# Reading the interface of a minibinder for a DUF192 protein

The target is a DUF192 domain-containing protein from Pseudomonadota.

Target sequence: MAQTPGAPLDLATFPRTSLEITHRGEHHAVRKYPFDVWVADTPERAQQGLMFVSDLPEGRGMVFPLESPRVETMWMKNTYIELDMLFIGAQGRVTKIIERAQPMSMTMLSSNTPVSGVLELKGGEVAKLGLKVGDTVAWKKPTP

Starting binder sequence: EDILQVLFRVMEAYKTKPGKTEAPFTFEGKDFTATVDVKVRGNVTFIRLTAKVDGIDYRMIMMDPQ

Co-folded model of the target and the binder:
Amino acid sequence: MAQTPGAPLDLATFPRTSLEITHRGEHHAVRKYPFDVWVADTPERAQQGLMFVSDLPEGRGMVFPLESPRVETMWMKNTYIELDMLFIGAQGRVTKIIERAQPMSMTMLSSNTPVSGVLELKGGEVAKLGLKVGDTVAWKKPTP
Amino acid sequence: EDILQVLFRVMEAYKTKPGKTEAPFTFEGKDFTATVDVKVRGNVTFIRLTAKVDGIDYRMIMMDPQ
Repeated sequence: MAQTPGAPLDLATFPRTSLEITHRGEHHAVRKYPFDVWVADTPERAQQGLMFVSDLPEGRGMVFPLESPRVETMWMKNTYIELDMLFIGAQGRVTKIIERAQPMSMTMLSSNTPVSGVLELKGGEVAKLGLKVGDTVAWKKPTP
Repeated sequence: EDILQVLFRVMEAYKTKPGKTEAPFTFEGKDFTATVDVKVRGNVTFIRLTAKVDGIDYRMIMMDPQ
């Protein structure tokens, strides 16, 4: 039957995979944070992203892999919840973080430098876990 | 003027023209070309812009549920 207005793709059809953020904290402690993420692996999935989502459980997110490095632009159009955005450069290194991006904003949010992926998490996860630029993100390519 | 603002204007100018279009634009006195790919499905428009500017690849994507 009809989807929620403005949501042309069913999020349940997006591939899912495990993703891990590795954070090096104080005293050289290494902490690993697992996530279960949707994979926006087609242009259409990336275009929809987390638009129209009203709730994003802890430990869930969306990764936007890029086939080649580029300056990527994200925005919060039609996005109802705050999101943390992590821009992922070479070797999975986080190069930029935008915390609590404003719902429904038309402001373009740029990686500013070429990246290989973007990770979107529920707003506040970065602060809760103490994630920083320089942390690394790795995920498994989804099995067909 | 910021490159992202220029690219956004290019995307907006071509978003109603279905199919792949090579969209010329000028930035900081130099000429460039963006590729704007527009797909319409029902009342939703999917737009993808790509451009290379001074050796850097840019991508801008939009879904416009009209």

Every structure and outcome here is a computed prediction, with nothing measured in a lab.

## The binder's tail, helix and fourth strand

Problem: Binder Q66, the last residue of the chain, makes no steady target contact. Does Q66N impair binding?

Solution: No, predicted binding is left intact. The shorter amide also finds no lasting partner, which probably explains the tie. The starting design remains the baseline, which changes only when a mutant outranks it.

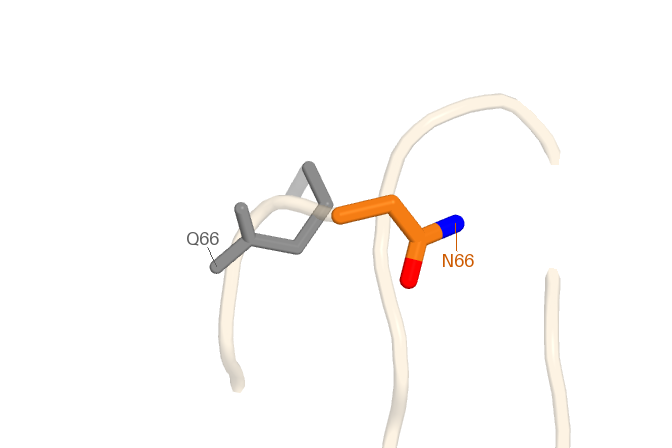
Q66N, with the old side chain gray and the new one orange; target residues, blue in other close-ups, are too distant to be drawn. Each close-up shows one of several predicted models, with close polar atoms joined by dashes; the discussion ignores those that don't recur across predictions.

Problem: F8, on the binder's helix, rests against target W75 and M108. Compared with the baseline, does the F8Q mutant bind better?

Solution: No, predicted binding declines, and the binder cannot be placed with confidence. A polar amide is probably a poor substitute for an aromatic ring against these hydrophobic side chains.

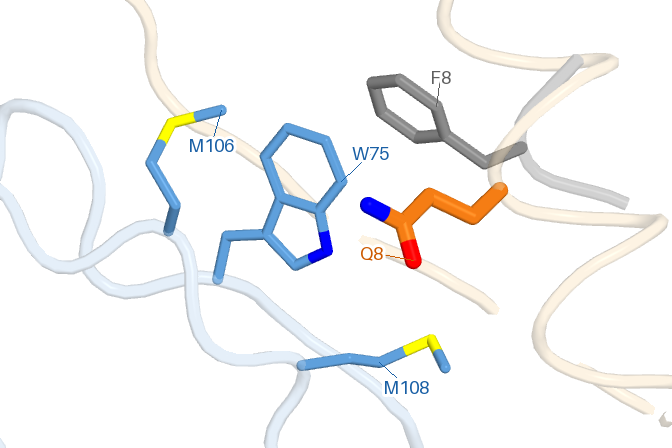
F8Q with target W75, M106 and M108.

Problem: D57, on binder strand 4, lies against target R70 and shares a backbone hydrogen bond with target V71. What is the binding consequence of D57W?

Solution: Predicted binding is essentially unaltered. Tryptophan keeps both interactions, though binder M60 loses touch with target T73. The negative charge at position 57 appears dispensable.

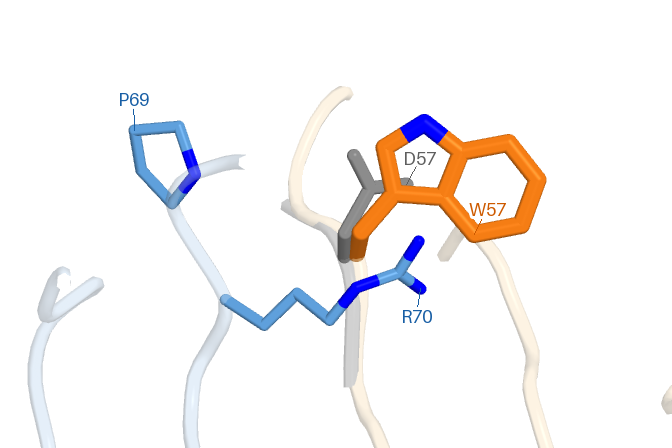
D57W with target P69 and R70.

Problem: On the same strand, binder R59 leans on target R70, pairs its backbone with target V71 and T73, and forms a salt bridge with target E72. Does R59D affect binding?

Solution: It seems to: predicted binding weakens, and no reliable complex emerges. Reversing the charge likely turns attraction to target E72 into repulsion, just where the two chains pair their strands.

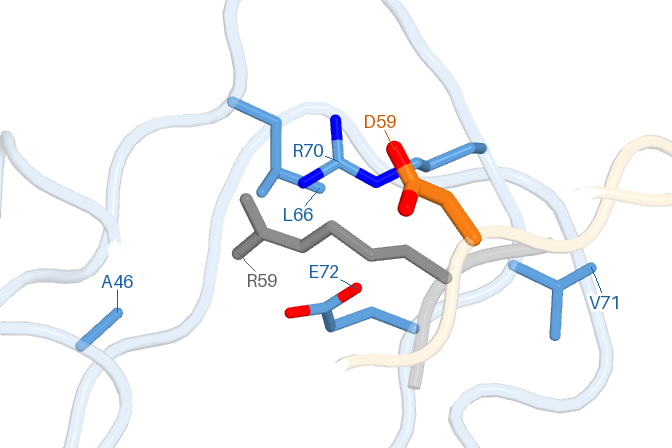
R59D with target A46, L66, R70, V71 and E72.

Problem: F8D puts an acid in place of the binder ring that meets target W75 and M108. How does it look for binding?

Solution: Poor; modelled binding deteriorates and the binder's position becomes uncertain. Aspartate is short and costly to shield from water, so it probably cannot cover this hydrophobic patch.

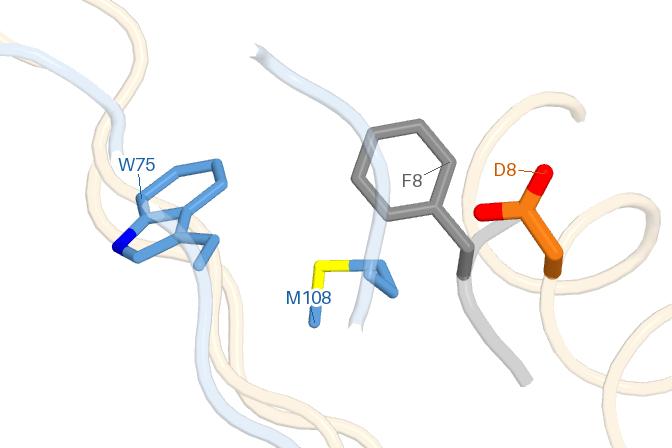
F8D with target W75 and M108.

Problem: M60, on binder strand 4, contacts target T73 and M108. Does M60L impair binding?

Solution: Yes, predicted binding is impaired, with no dependable arrangement of the chains. Both residues are hydrophobic, so shape may matter: branched leucine may not fit where flexible methionine does.

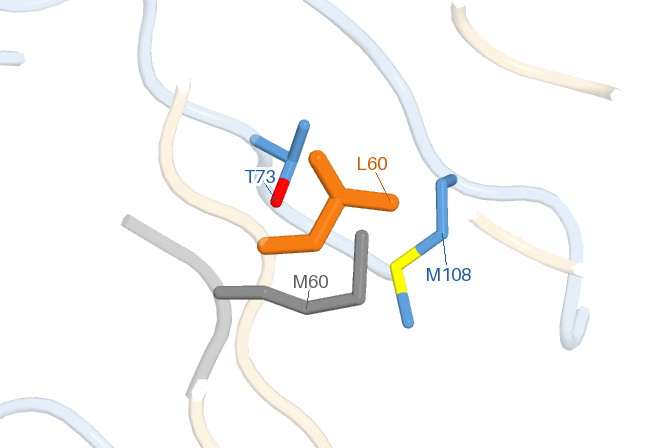
M60L with target T73 and M108.

Problem: D57M changes the binder aspartate that touches target R70 and pairs with the backbone of target V71. Does this mutant improve on the baseline?

Solution: No, predicted binding declines, and the docking is uncertain. Tryptophan is tolerated here, so neither lost charge nor added bulk is a sufficient reason, and the contacts leave the difference unexplained.

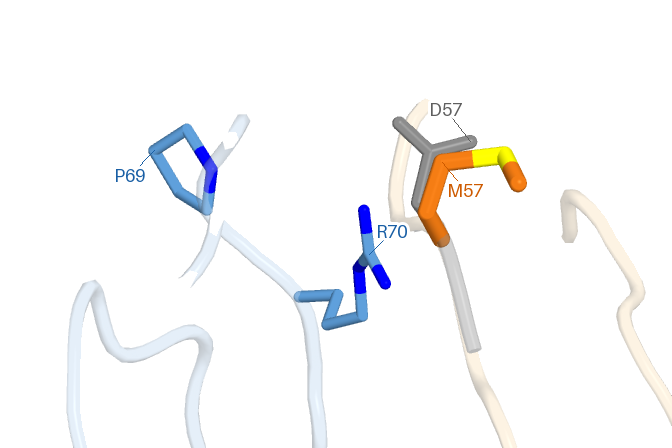
D57M with target P69 and R70.

## Across the binder's sheet

Problem: T50, on binder strand 3, only grazes target R70. What does T50Q mean for binding?

Solution: Predicted binding is reduced, and the complex is poorly defined. So faint a contact hardly explains this, though losing a beta-branched residue, which suits strands, may unsettle the binder's own sheet.

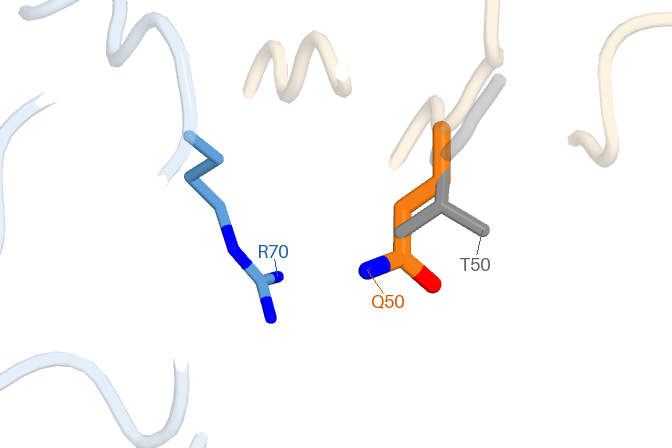
T50Q with target R70.

Problem: M62, on binder strand 4, sits against target W75. Does M62D affect binding?

Solution: It seems to: predicted binding improves. Aspartate still touches target W75 and adds a salt bridge with target K77, while the backbone of binder M63 gains a hydrogen bond to that lysine. These links plausibly secure this end of the strand, and M62D joins the baseline.

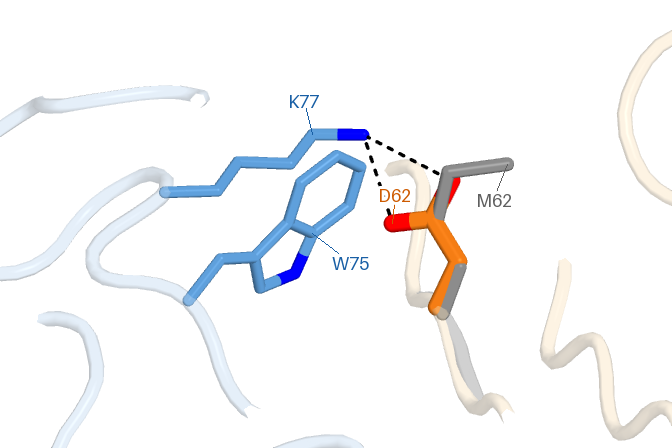
M62D with target W75 and K77.

Problem: In this baseline, F46 on binder strand 3 lies against E44 and Q47 of a target helix. How does F46L look for binding?

Solution: Poor; modelled binding deteriorates. Leucine touches the same residues, while the salt bridge to target E44 passes from binder K39 to binder R41. The broad aromatic ring may cover the helix better.

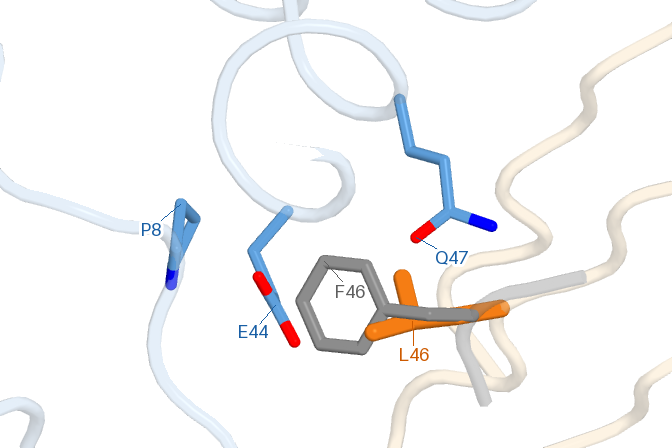
F46L with target P8, E44 and Q47.

Problem: R41, on binder strand 2, just brushes target L9. Does R41G impair binding?

Solution: Yes, binding is predicted to suffer, and the binder has no clear placement. The light contact offers little explanation. Glycine may loosen the strand, and the mutation also removes a positive charge within reach of target E44.

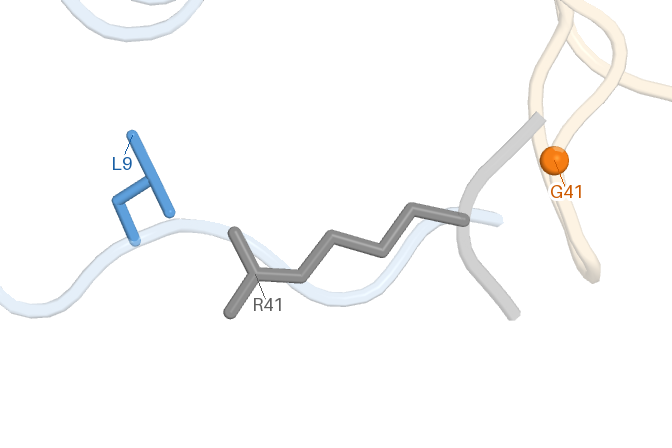
R41G with target L9.

Problem: I47, on binder strand 3, hydrogen-bonds through its backbone to target Q47. Does the I47L mutant bind better than the baseline?

Solution: No, predicted binding is on a par. The hydrogen bond persists, presumably because it does not involve the binder's side chain. Binder L4 gains a contact with target M108, to no evident benefit.

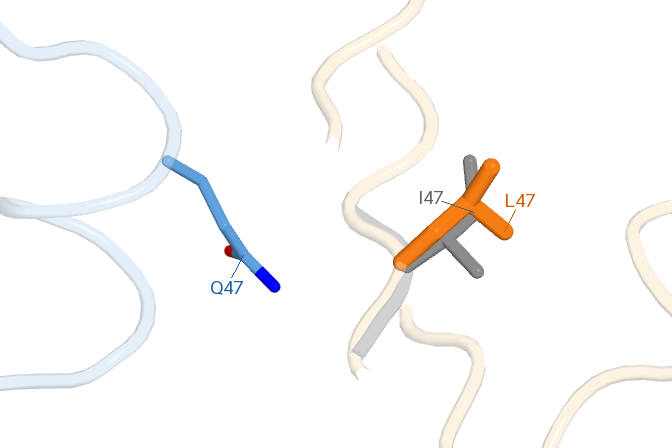
I47L with target Q47.

## Around target W75, K77 and P8

Problem: F8I places an aliphatic side chain where the binder's phenylalanine meets target W75 and M108. What is the binding consequence?

Solution: Predicted binding is reduced, without a trustworthy bound structure. Together with the glutamine and aspartate mutants, this suggests that the patch needs the ring's reach or flat face as well as its hydrophobicity.

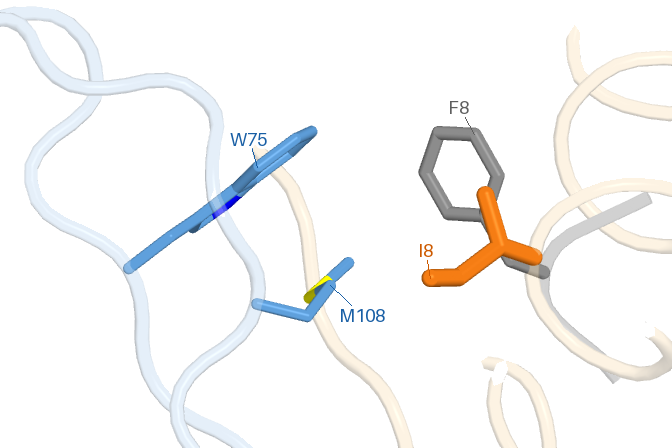
F8I with target W75 and M108.

Problem: D64, on binder strand 4, forms a salt bridge with target K77. Does D64L affect binding?

Solution: It doesn't appear to in the prediction. Leucine has no steady partner, and its neighbours rearrange. Binder M63 trades its links to target Q47 and K77 for target M51, binder P65 leaves target F52, and binder Q66 reaches target K77 and M106. The gains may offset the losses, or binder D62 may be partner enough for the lysine.

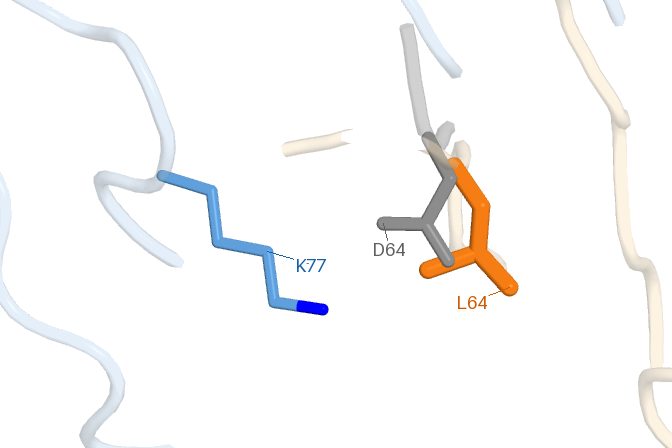
D64L with target K77.

Problem: V44, on binder strand 3, nestles against P8 in a target loop. How does V44E look for binding?

Solution: Poor; computed binding deteriorates, and the chains find no convincing fit. The nonpolar proline ring probably suits a compact hydrophobic neighbour better than a long, charged one.

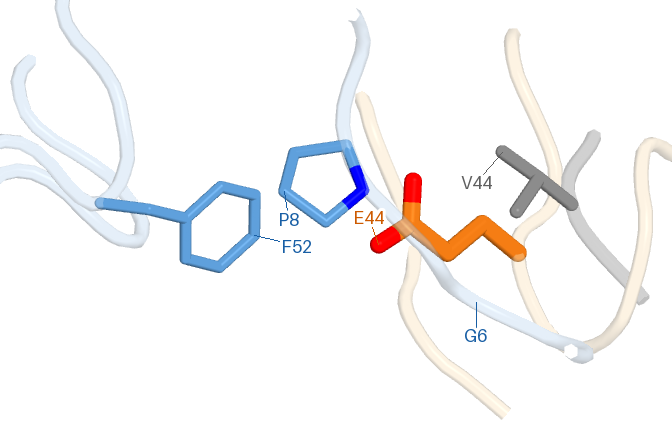
V44E with target G6, P8 and F52.

## The target's helix and the ends of binder strand 4

Problem: F46N replaces the binder ring lying on target E44 and Q47 with a small amide. Does it impair binding?

Solution: Yes, predicted binding is impaired, and the binding mode is unclear. Leucine also falls short here, so the common cause is likely the loss of a large aromatic surface.

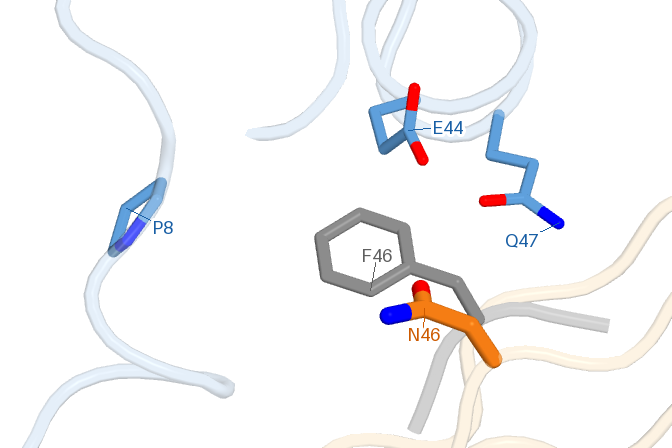
F46N with target P8, E44 and Q47.

Problem: I61, on binder strand 4, presses against A46 and Q47 of the target helix. Does the I61L mutant bind better than the baseline?

Solution: Yes, predicted binding improves greatly. Leucine touches the same residues, so the contacts alone do not explain the gain. Moving the branch point farther from the backbone may let it settle more snugly against the helix. I61L joins M62D in the baseline.

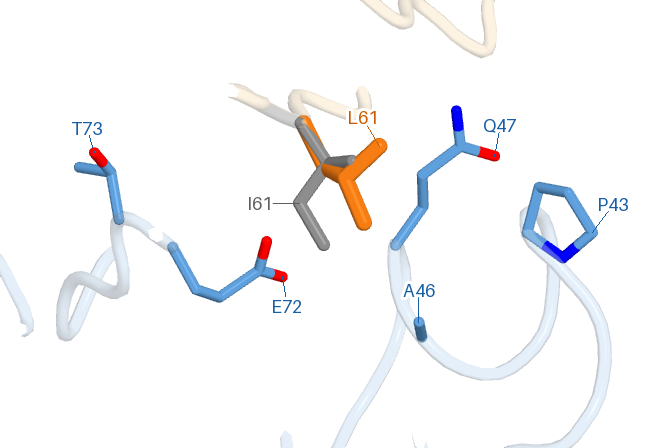
I61L with target P43, A46, Q47, E72 and T73.

Problem: P65, at the end of binder strand 4, touches target F52. What does P65V mean for binding?

Solution: Predicted binding is enhanced. Valine contacts target P8 instead, and may help through this nonpolar packing or by suiting a strand better than proline does. P65V is carried into the baseline.

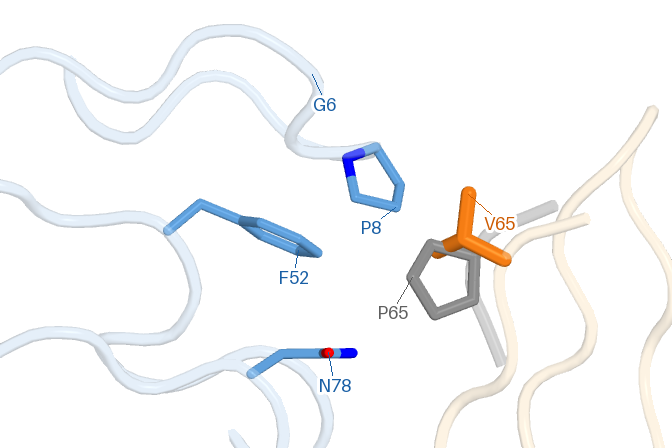
P65V with target G6, P8, F52 and N78.

Problem: I56, at the other end of that binder strand, makes only glancing contact with target V71 and P114. Does I56V affect binding?

Solution: It doesn't appear to, as predicted binding is about the same. Valine keeps both faint contacts, suggesting that the extra carbon of isoleucine adds little. The baseline keeps I56.

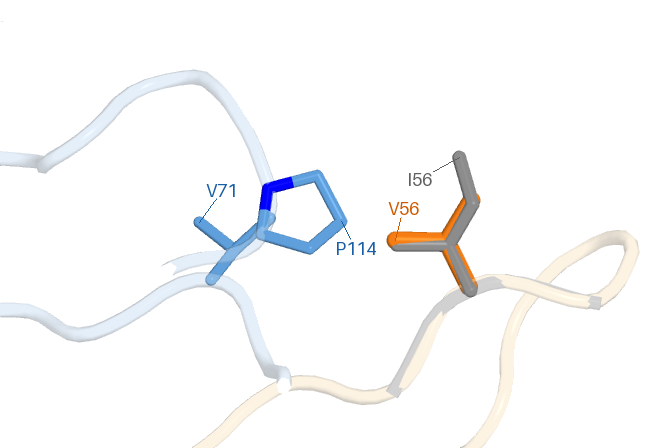
I56V with target V71 and P114.

## The whole interface

The best design carries M62D, I61L and P65V. Its predicted binding is far better than that of the starting design, and its interface is modelled with confidence.

Final binder sequence: EDILQVLFRVMEAYKTKPGKTEAPFTFEGKDFTATVDVKVRGNVTFIRLTAKVDGIDYRMLDMDVQ

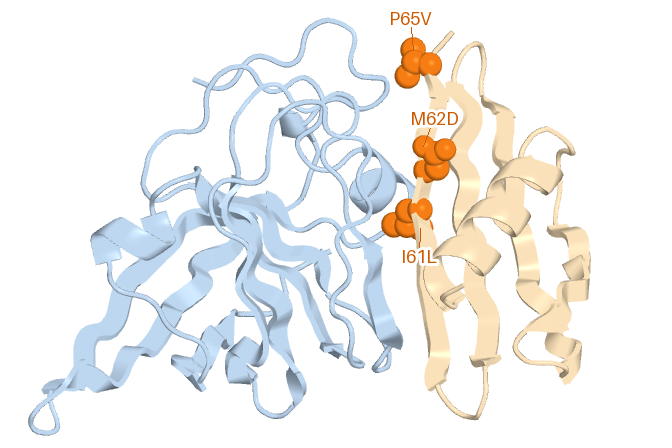
The final complex, with the target pale blue, the binder pale orange and the side chains changed by I61L, M62D and P65V as orange spheres.

The predictions favor a binder strand that pairs its backbone with target V71 and T73 and matches the nearby charges, with arginine at binder position 59 for target E72 and aspartate at 62 for target K77. Along that strand, they prefer leucine to isoleucine at 61 by a wide margin, valine to proline at 65, and methionine to leucine at 60, although binder M60 is not among the final design's steady contacts.

Around the strand, they favor phenylalanine at binder position 8 against target W75 and M108, phenylalanine at 46 against the target helix, and a small hydrophobic residue at 44 beside target P8. Binder positions 47, 56, 64 and 66 each tolerate the one mutation tried, while 57 accepts tryptophan but not methionine.

The predictions argue against giving up the binder's rings at 8 and 46 or placing acids at 8, 44 or 59. They also favor keeping binder R41, which joins binder K39 in a salt bridge to target E44 in the final design, and binder T50: a strand residue that scarcely meets the target is not necessarily free to change.